Tuning a minibinder against a Mycoplasma leucine-rich repeat protein

An exposed tryptophan, with a tyrosine next to it and aspartates nearby, is the landmark of this site on the BspA family leucine-rich repeat surface protein of Mycoplasma struthionis. The binder is a 66-residue, three-helix miniprotein. Every structure here, and every verdict on binding, is computed rather than measured.

Target: MSGMFDNAIWFNQPLNNWDVSSVINTSRMFNAALVFDQDINSWNVSNVKDMSGMFCDAWYFDESLDNWDTSNVENMRQMFSSAKFFDQNISSWDVSKVTDMTEMFNGAKYFKKILNKWNVKSLKKYDKVFEDTHLLENEKELVLSEWTTKIAQK

Starting binder: MTKAERKAIGREEAREMIKAFNEKHPDYDIPEDISDEDLIIVYFVLSNPELQGELRYILAAIRAAQ

Predicted starting complex, target first:
Amino acid sequence: MSGMFDNAIWFNQPLNNWDVSSVINTSRMFNAALVFDQDINSWNVSNVKDMSGMFCDAWYFDESLDNWDTSNVENMRQMFSSAKFFDQNISSWDVSKVTDMTEMFNGAKYFKKILNKWNVKSLKKYDKVFEDTHLLENEKELVLSEWTTKIAQK
Amino acid sequence: MTKAERKAIGREEAREMIKAFNEKHPDYDIPEDISDEDLIIVYFVLSNPELQGELRYILAAIRAAQ
């Protein structure tokens, strides 16, 4: 499903009945889907490995994703980059296999969730992960300090 | 801040940007009384100067859907 709704700027139809249980790659699926804001929390994403850019420039998207099983995801590069209105709590996600979070929330202007408890033991790249968000500098420092400790322990 | 509050602020930002754009480019006369989805699309296009060549196409599509 890589890039399926990429640049679908007017698309905003329900997708909750889709069976995505065999999907491995959702990269850029909703890239620049400017008005997409449908409930997809019921999706079985447990086989997905690549979510890079999935909601990049998905300005209006702000639905709960806390039921997602992310335990097999390896790539979250730019996943919410410029997802302007996104501010859902995803602290429940298992990110223990993720290696790349480069710019994951860069430009997510309203994003303010504190993800310090994420197990980032496999993380290799995270440049600008919280740039241009609603997080305060001390909040960014807290999260990144705890991530650095976890990376060093493994 | 709630989801509804964030989106209401975004819509007001879009309307302010439309007003400023229409003052500077009165021939466009971009409507402010359009759907929430169309308002966000216009906001995105106005926020990205490289996309302003697409603006007349976007407006034509919005008007045709009326």

That tryptophan is target W59, and the site around it is made of loops. In the starting model, K3, R6 and K7 on binder helix 1 pair with target D37, D62, E63 and D87. Binder helix 2 lays I40, I41, Y43 and F44 across a largely hydrophobic patch that includes target W10, L34, W59, Y60 and F85, while helix 3 reaches target W10. Each round modifies the running best, initially this starting binder.

Round 1. M1S, K7I, F44W and I58V, applied together, yield a much looser predicted binder, with no reliable pose. Binder K7 loses the charge that paired with target D37, and a bulkier ring replaces F44 against target L34, D57 and W59. Binder M1 and I58, which touched target Y110 and W10 respectively, both shrink. Any of these could contribute.

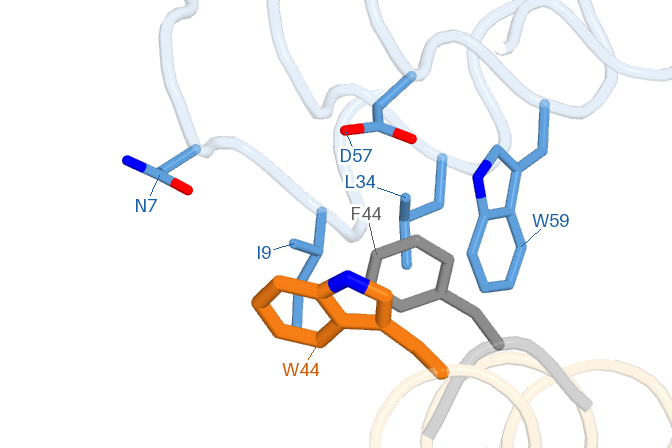
F44W near target L34, D57 and W59, with the old side chain in gray, the new one in orange and target residues in blue. Dashes in these pictures mark polar contacts in a single prediction; the discussion ignores those that don't recur across predictions.

Round 2. A quick pass on K3M, R6N, E13I and I40T predicts badly weakened binding, and the complex cannot be placed with confidence. Binder K3 formed salt bridges to target D37 and E63, and R6 to target D62 and D87; neutral replacements cannot. I40T also puts a smaller, polar residue against target W59, Y60 and F85. Binder E13 had hardly any contact to lose.

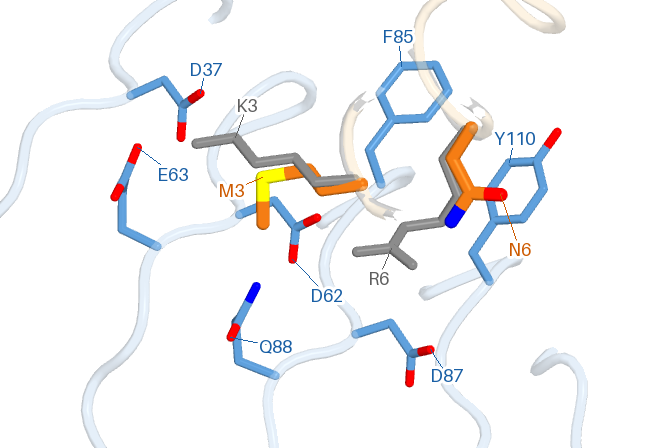
R6N and K3M overlaid on the earlier pose, near target D37, D62, E63 and D87.

Round 3. Predicted binding under K3R, K7R, I41M and F44M is severely impaired, again without a dependable pose. The arginines keep their positive charge, so suspicion falls more naturally on the methionines. These flexible chains replace binder I41, which lay against target I9, W10, L34 and V35, and the flat ring of binder F44.

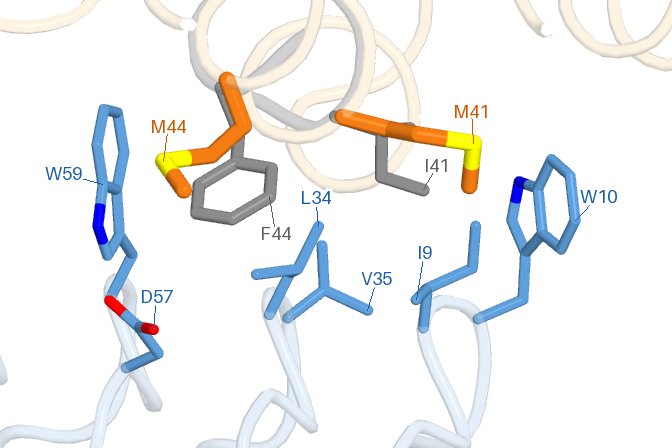
F44M and I41M overlaid on the earlier pose, near target W10, L34, V35 and W59.

Round 4. In silico, E13D, P31D and V45S should lower affinity sharply, and no convincing pose emerges. The old contacts do not explain this: binder E13 only grazes target K84 and Y110, while P31 and V45 make no lasting contact. Losing a loop proline and a hydrophobic helix residue might unsettle the binder's own fold.

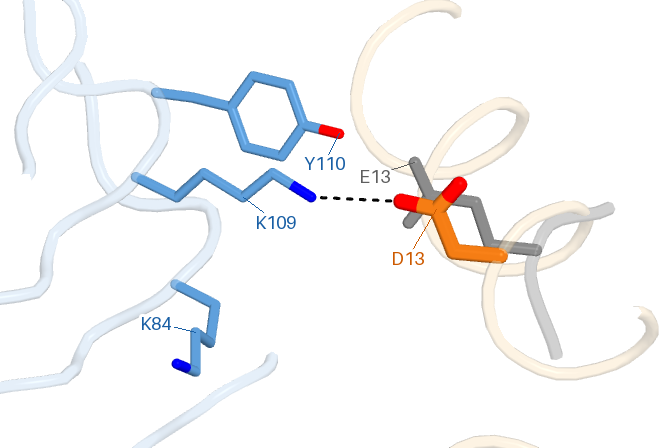
E13D near target K84, K109 and Y110.

Round 5. Think of K3N, G10W and D36I as a predicted downgrade. Binder N3 hydrogen-bonds to target D62 and the F85 backbone, but the salt bridges to target D37 and E63 disappear, and binder R6 loses its own links to target D62 and F85. The new tryptophan packs against target W59, Y60 and F85, and binder I36 against target Y60. The added packing apparently fails to pay for the disrupted charge network.

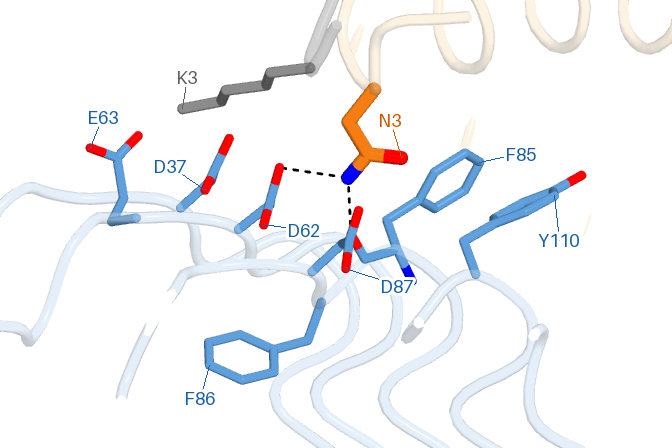
K3N near target D37, D62, E63 and F85.

Round 6. The K7R and F44Y variant behaves as an improved binder in the model and becomes the running best. Binder R7 keeps the lysine's contacts with target D37 and Y60. Binder Y44 keeps the ring against target L34, D57 and W59, and its hydroxyl adds a hydrogen bond to D57. That bond is a plausible source of the gain, though the substitutions are not tested separately.

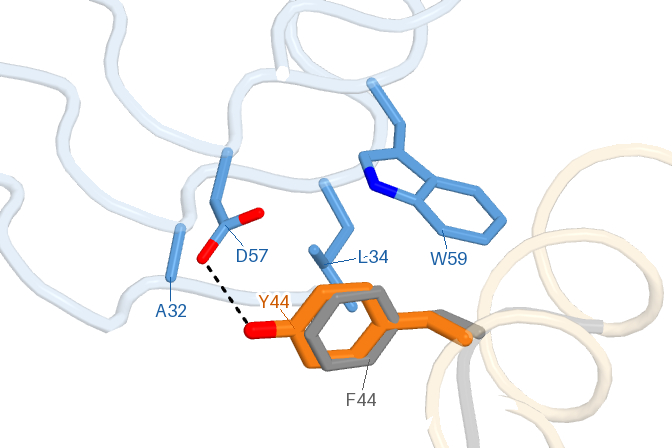
F44Y near target L34, D57 and W59.

Round 7. K3R, E37Q and Y43W yield a predicted binder about equivalent to the running best, so they are not kept. Binder R3 preserves the salt bridges to target D37 and E63, and W43 extends its packing from target W59 and K84 to F85. However, binder Q37 drops the hydrogen bond to target N12, and binder D38 drops its bond to target W10. Gains and losses seem to cancel.

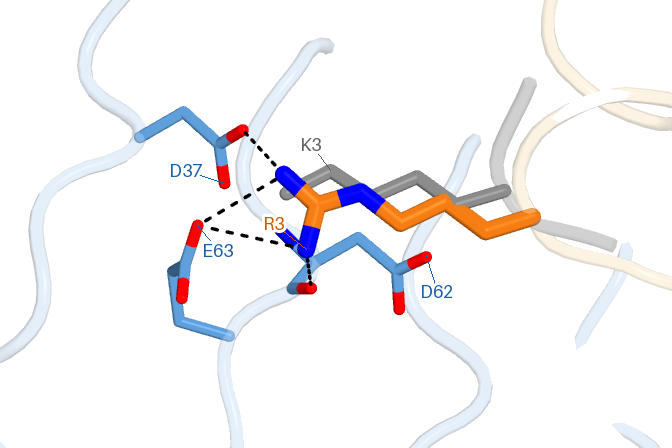
K3R near target D37, D62 and E63.

Round 8. K3R, E37Q, I41V and A61Q seem to help predicted binding, and all are carried forward. Binder R3 and Q37 keep their salt bridges and packing, respectively. The smaller V41 now packs only against target W10, to which binder Q61 adds a hydrogen bond. Elsewhere, binder I9 reaches target Y110. Since the first two substitutions were part of the neutral round 7, the changes around target W10 are tempting explanations, but neither is isolated.

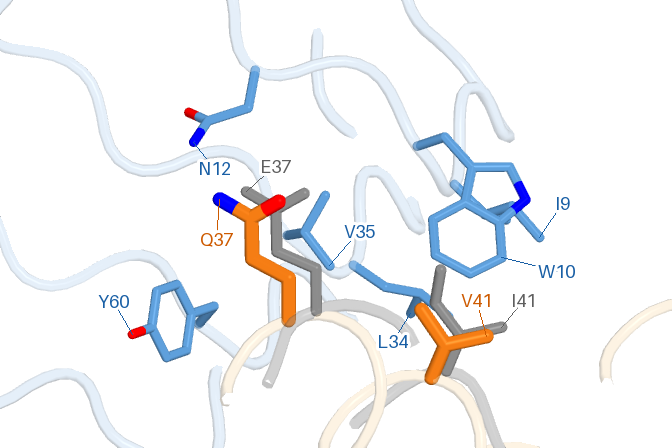
I41V and E37Q near target W10, N12, L34 and V35.

Round 9. With R3K, R7K and Q61A, modelled binding is greatly impaired. These restore the starting residues, and the lysines still form the same salt bridges. What goes is mainly the hydrogen bond from binder Q61 to target W10 and the packing of binder I9 on target Y110. Those losses look modest for such a large drop, so the contacts explain it only partly.

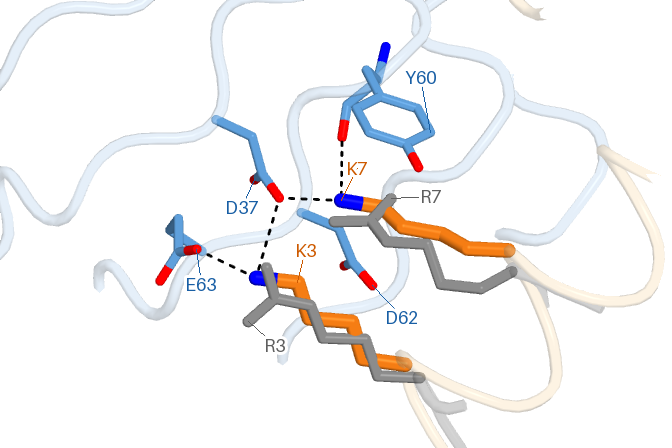
R3K and R7K near target D37, Y60, D62 and E63.

Round 10. By calculation, R3E, I9V and Y44E should reduce affinity drastically, leaving no trustworthy pose. Binder position 3 would now present a negative charge to target D37 and E63, and position 44 would trade its ring for a carboxylate beside target D57. Repulsion is a reasonable guess at both places. I9V also shortens the side chain that touched target Y110.

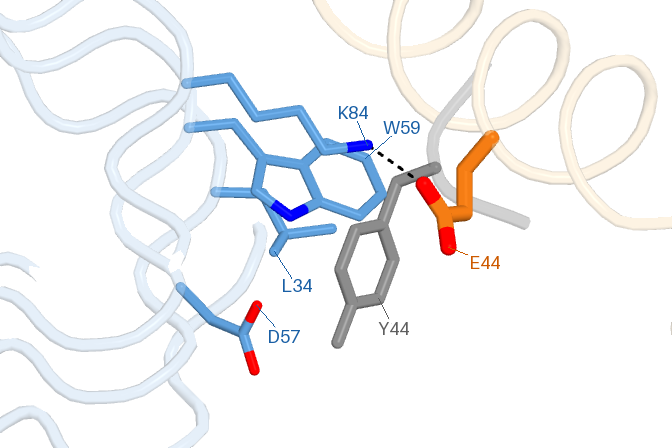
Y44E near target L34, D57 and W59.

Round 11. Count R7M, Q37M and V41F as a major predicted downgrade. Binder M7 still packs on target Y60 but cannot pair with target D37. Binder M37 moves from target V35 to W10, and the larger F41 contacts target I9 and W10. The whole pose shifts: binder R6 picks up target D37 while leaving the F85 backbone, and binder R3 loses target E63. Added bulk and a missing charge may both be displacing the binder.

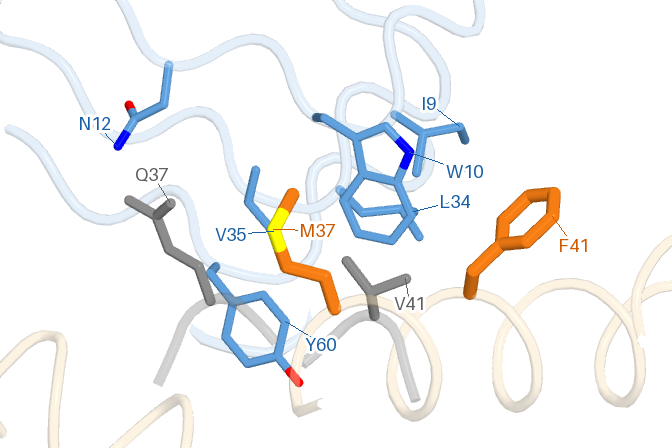
V41F and Q37M near target I9, W10 and V35.

Round 12. The E13F, Q37L and Y44K variant is computed to be a heavily compromised binder, with no settled pose. Lysine might look like a partner for target D57, but it gives up the aromatic face that binder Y44 laid against target L34 and W59. E13F also removes a hydrogen bond to target Y110, while Q37L makes the residue beside target V35 nonpolar, so the cause stays uncertain.

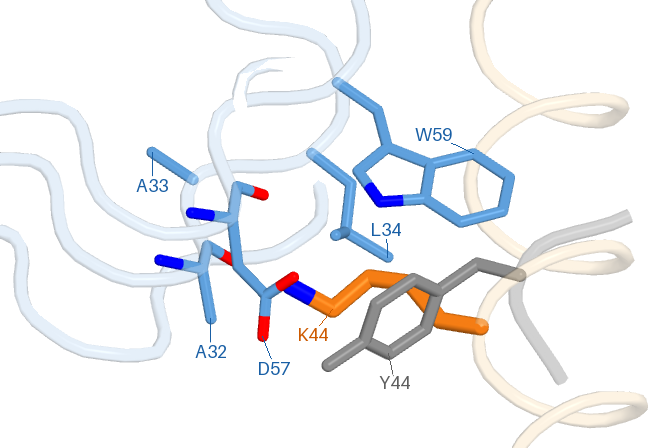
Y44K overlaid on the earlier pose, near target L34, D57 and W59.

Round 13. I9D, D36L and Y43W yield a tighter predicted binder, the new running best. Binder D9 and the backbone of binder G10 hydrogen-bond to target Y110, while binder E13 switches from Y110 to a salt bridge with target K109. Binder L36 offers target Y60 a greasier partner, and W43 again reaches target F85. The hydrogen bond from binder Y44 to target D57 is lost, so it appears dispensable here.

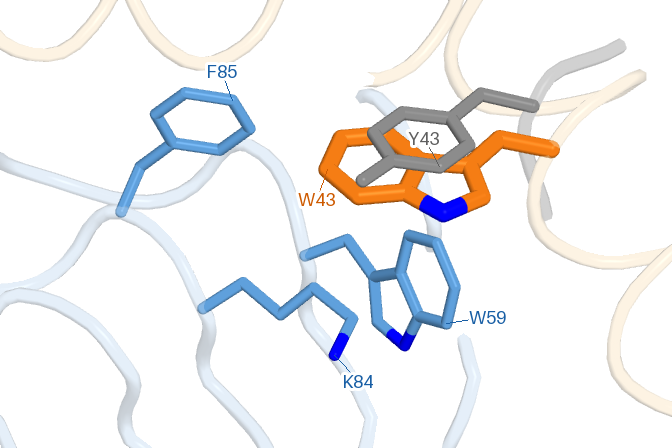
Y43W near target W59, K84 and F85.

Round 14. R6M and V41N look very damaging to predicted binding, and the model finds no credible pose. Methionine cannot reproduce the salt bridges from binder R6 to target D62 and D87, or its hydrogen bond to the target F85 backbone. Asparagine brings a polar amide to where binder V41 sat against target W10 and L34. Either mismatch could be enough.

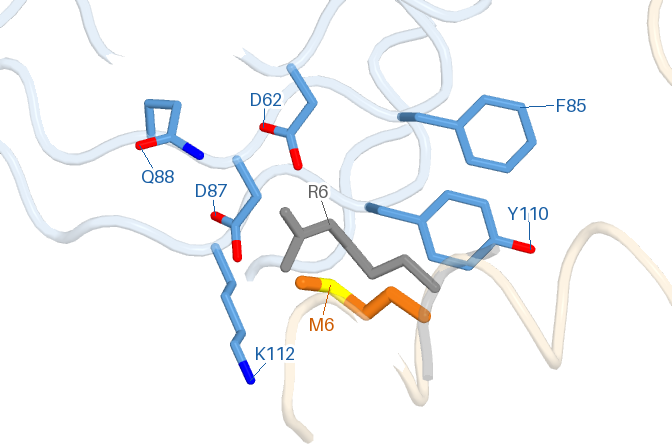
R6M near target D62, F85, D87 and Y110.

Round 15. Expected binding under D9Q, G10W, Q37L and I62F is much poorer. The hydrogen bonds from binder positions 9 and 10 to target Y110 vanish, and binder F62 loses the contact with target W10, although L37 keeps its packing. The incoming tryptophan lies against target W59, F85 and Y110, while binder W43 loses target K84 and F85. As in round 5, filling the glycine's space coincides with neighbors losing contacts, which suggests crowding.

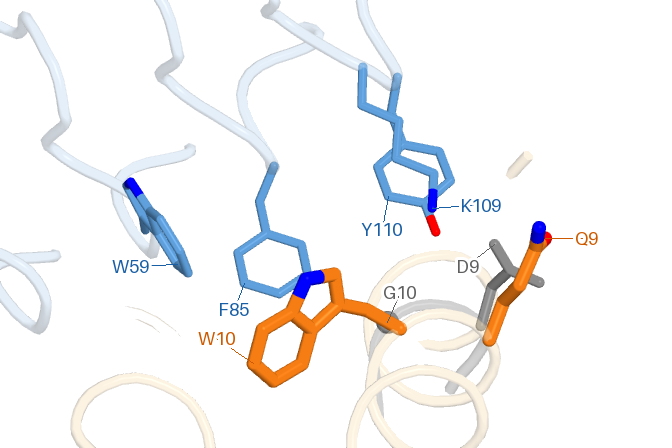
G10W and D9Q near target W59, F85 and Y110.

Round 16. Computationally, R6F, D9W, L36W and Y44F should lower affinity steeply, with no reliable pose. Aromatic rings replace binder R6 and D9, sacrificing their polar links to target D62, D87 and Y110, and L36W adds bulk beside target Y60. Y44F is the least likely culprit, since phenylalanine packed there in the starting design.

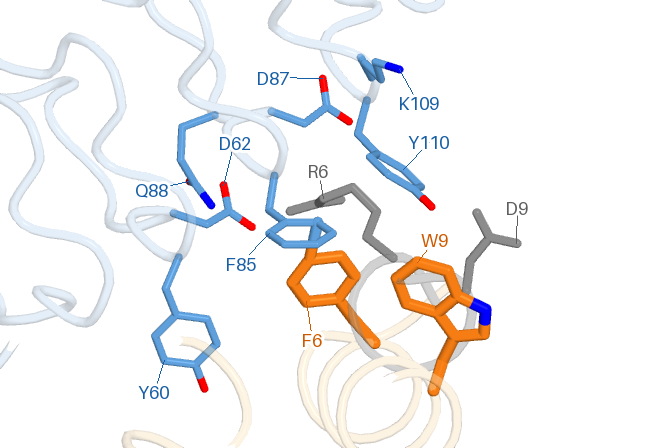
R6F and D9W near target D62, D87 and Y110.

Round 17. R7A, D38R and I58G amount to a large predicted downgrade. Binder A7 is too short to reach target D37 or Y60. Binder R38 gains packing on target W10, but binder Q61 loses its hydrogen bond to that residue and V41 loses target L34. Binder I58 made little contact, though glycine there may loosen helix 3.

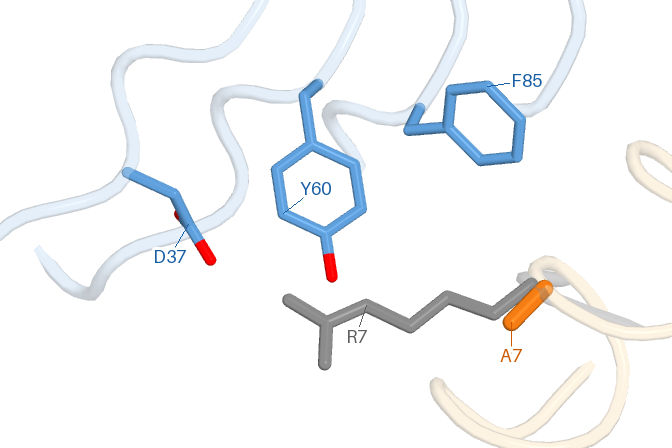
R7A near target D37, Y60 and F85.

The overall best is the round 13 design, predicted to bind far better than the start and with a confidently modelled interface. It carries K3R, K7R, I9D, D36L, E37Q, I41V, Y43W, F44Y and A61Q.

Final binder: MTRAERRADGREEAREMIKAFNEKHPDYDIPEDISLQDLIVVWYVLSNPELQGELRYILAQIRAAQ

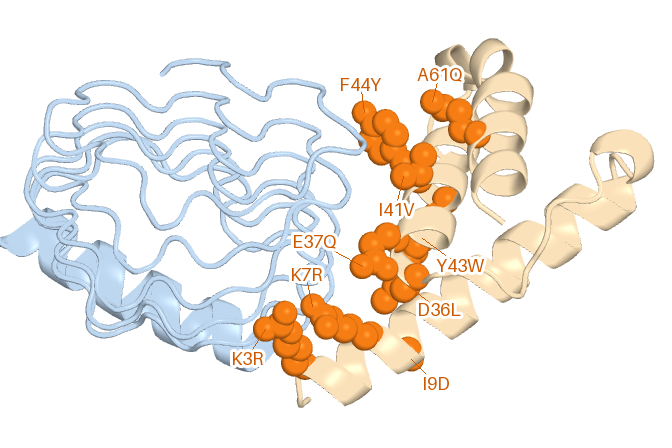
The final complex, with the target in pale blue, the binder in pale orange and side chains that differ from the start as orange spheres.

So what does this target want? Every round changes several residues, so these are patterns rather than isolated effects. The predictions favor positive charges at binder positions 3, 6 and 7, all arginines in the best design, facing target D37, D62, E63 and D87. They favor a hydrophobic helix 2 against target W10, L34, W59, Y60 and F85: leucine at 36, isoleucine at 40, a compact branched residue at 41, and aromatics at 43 and 44, with tyrosine or phenylalanine at the latter. At the edges, they favor binder D9 and E13 toward target Y110 and K109, and binder Q61 toward target W10.

The predictions argue against neutralizing or reversing the helix 1 charges, replacing binder G10 with tryptophan, making position 41 bulky or polar, and giving up the ring at 44. They also suggest caution with residues that may support the binder's fold, even those that hardly meet the target.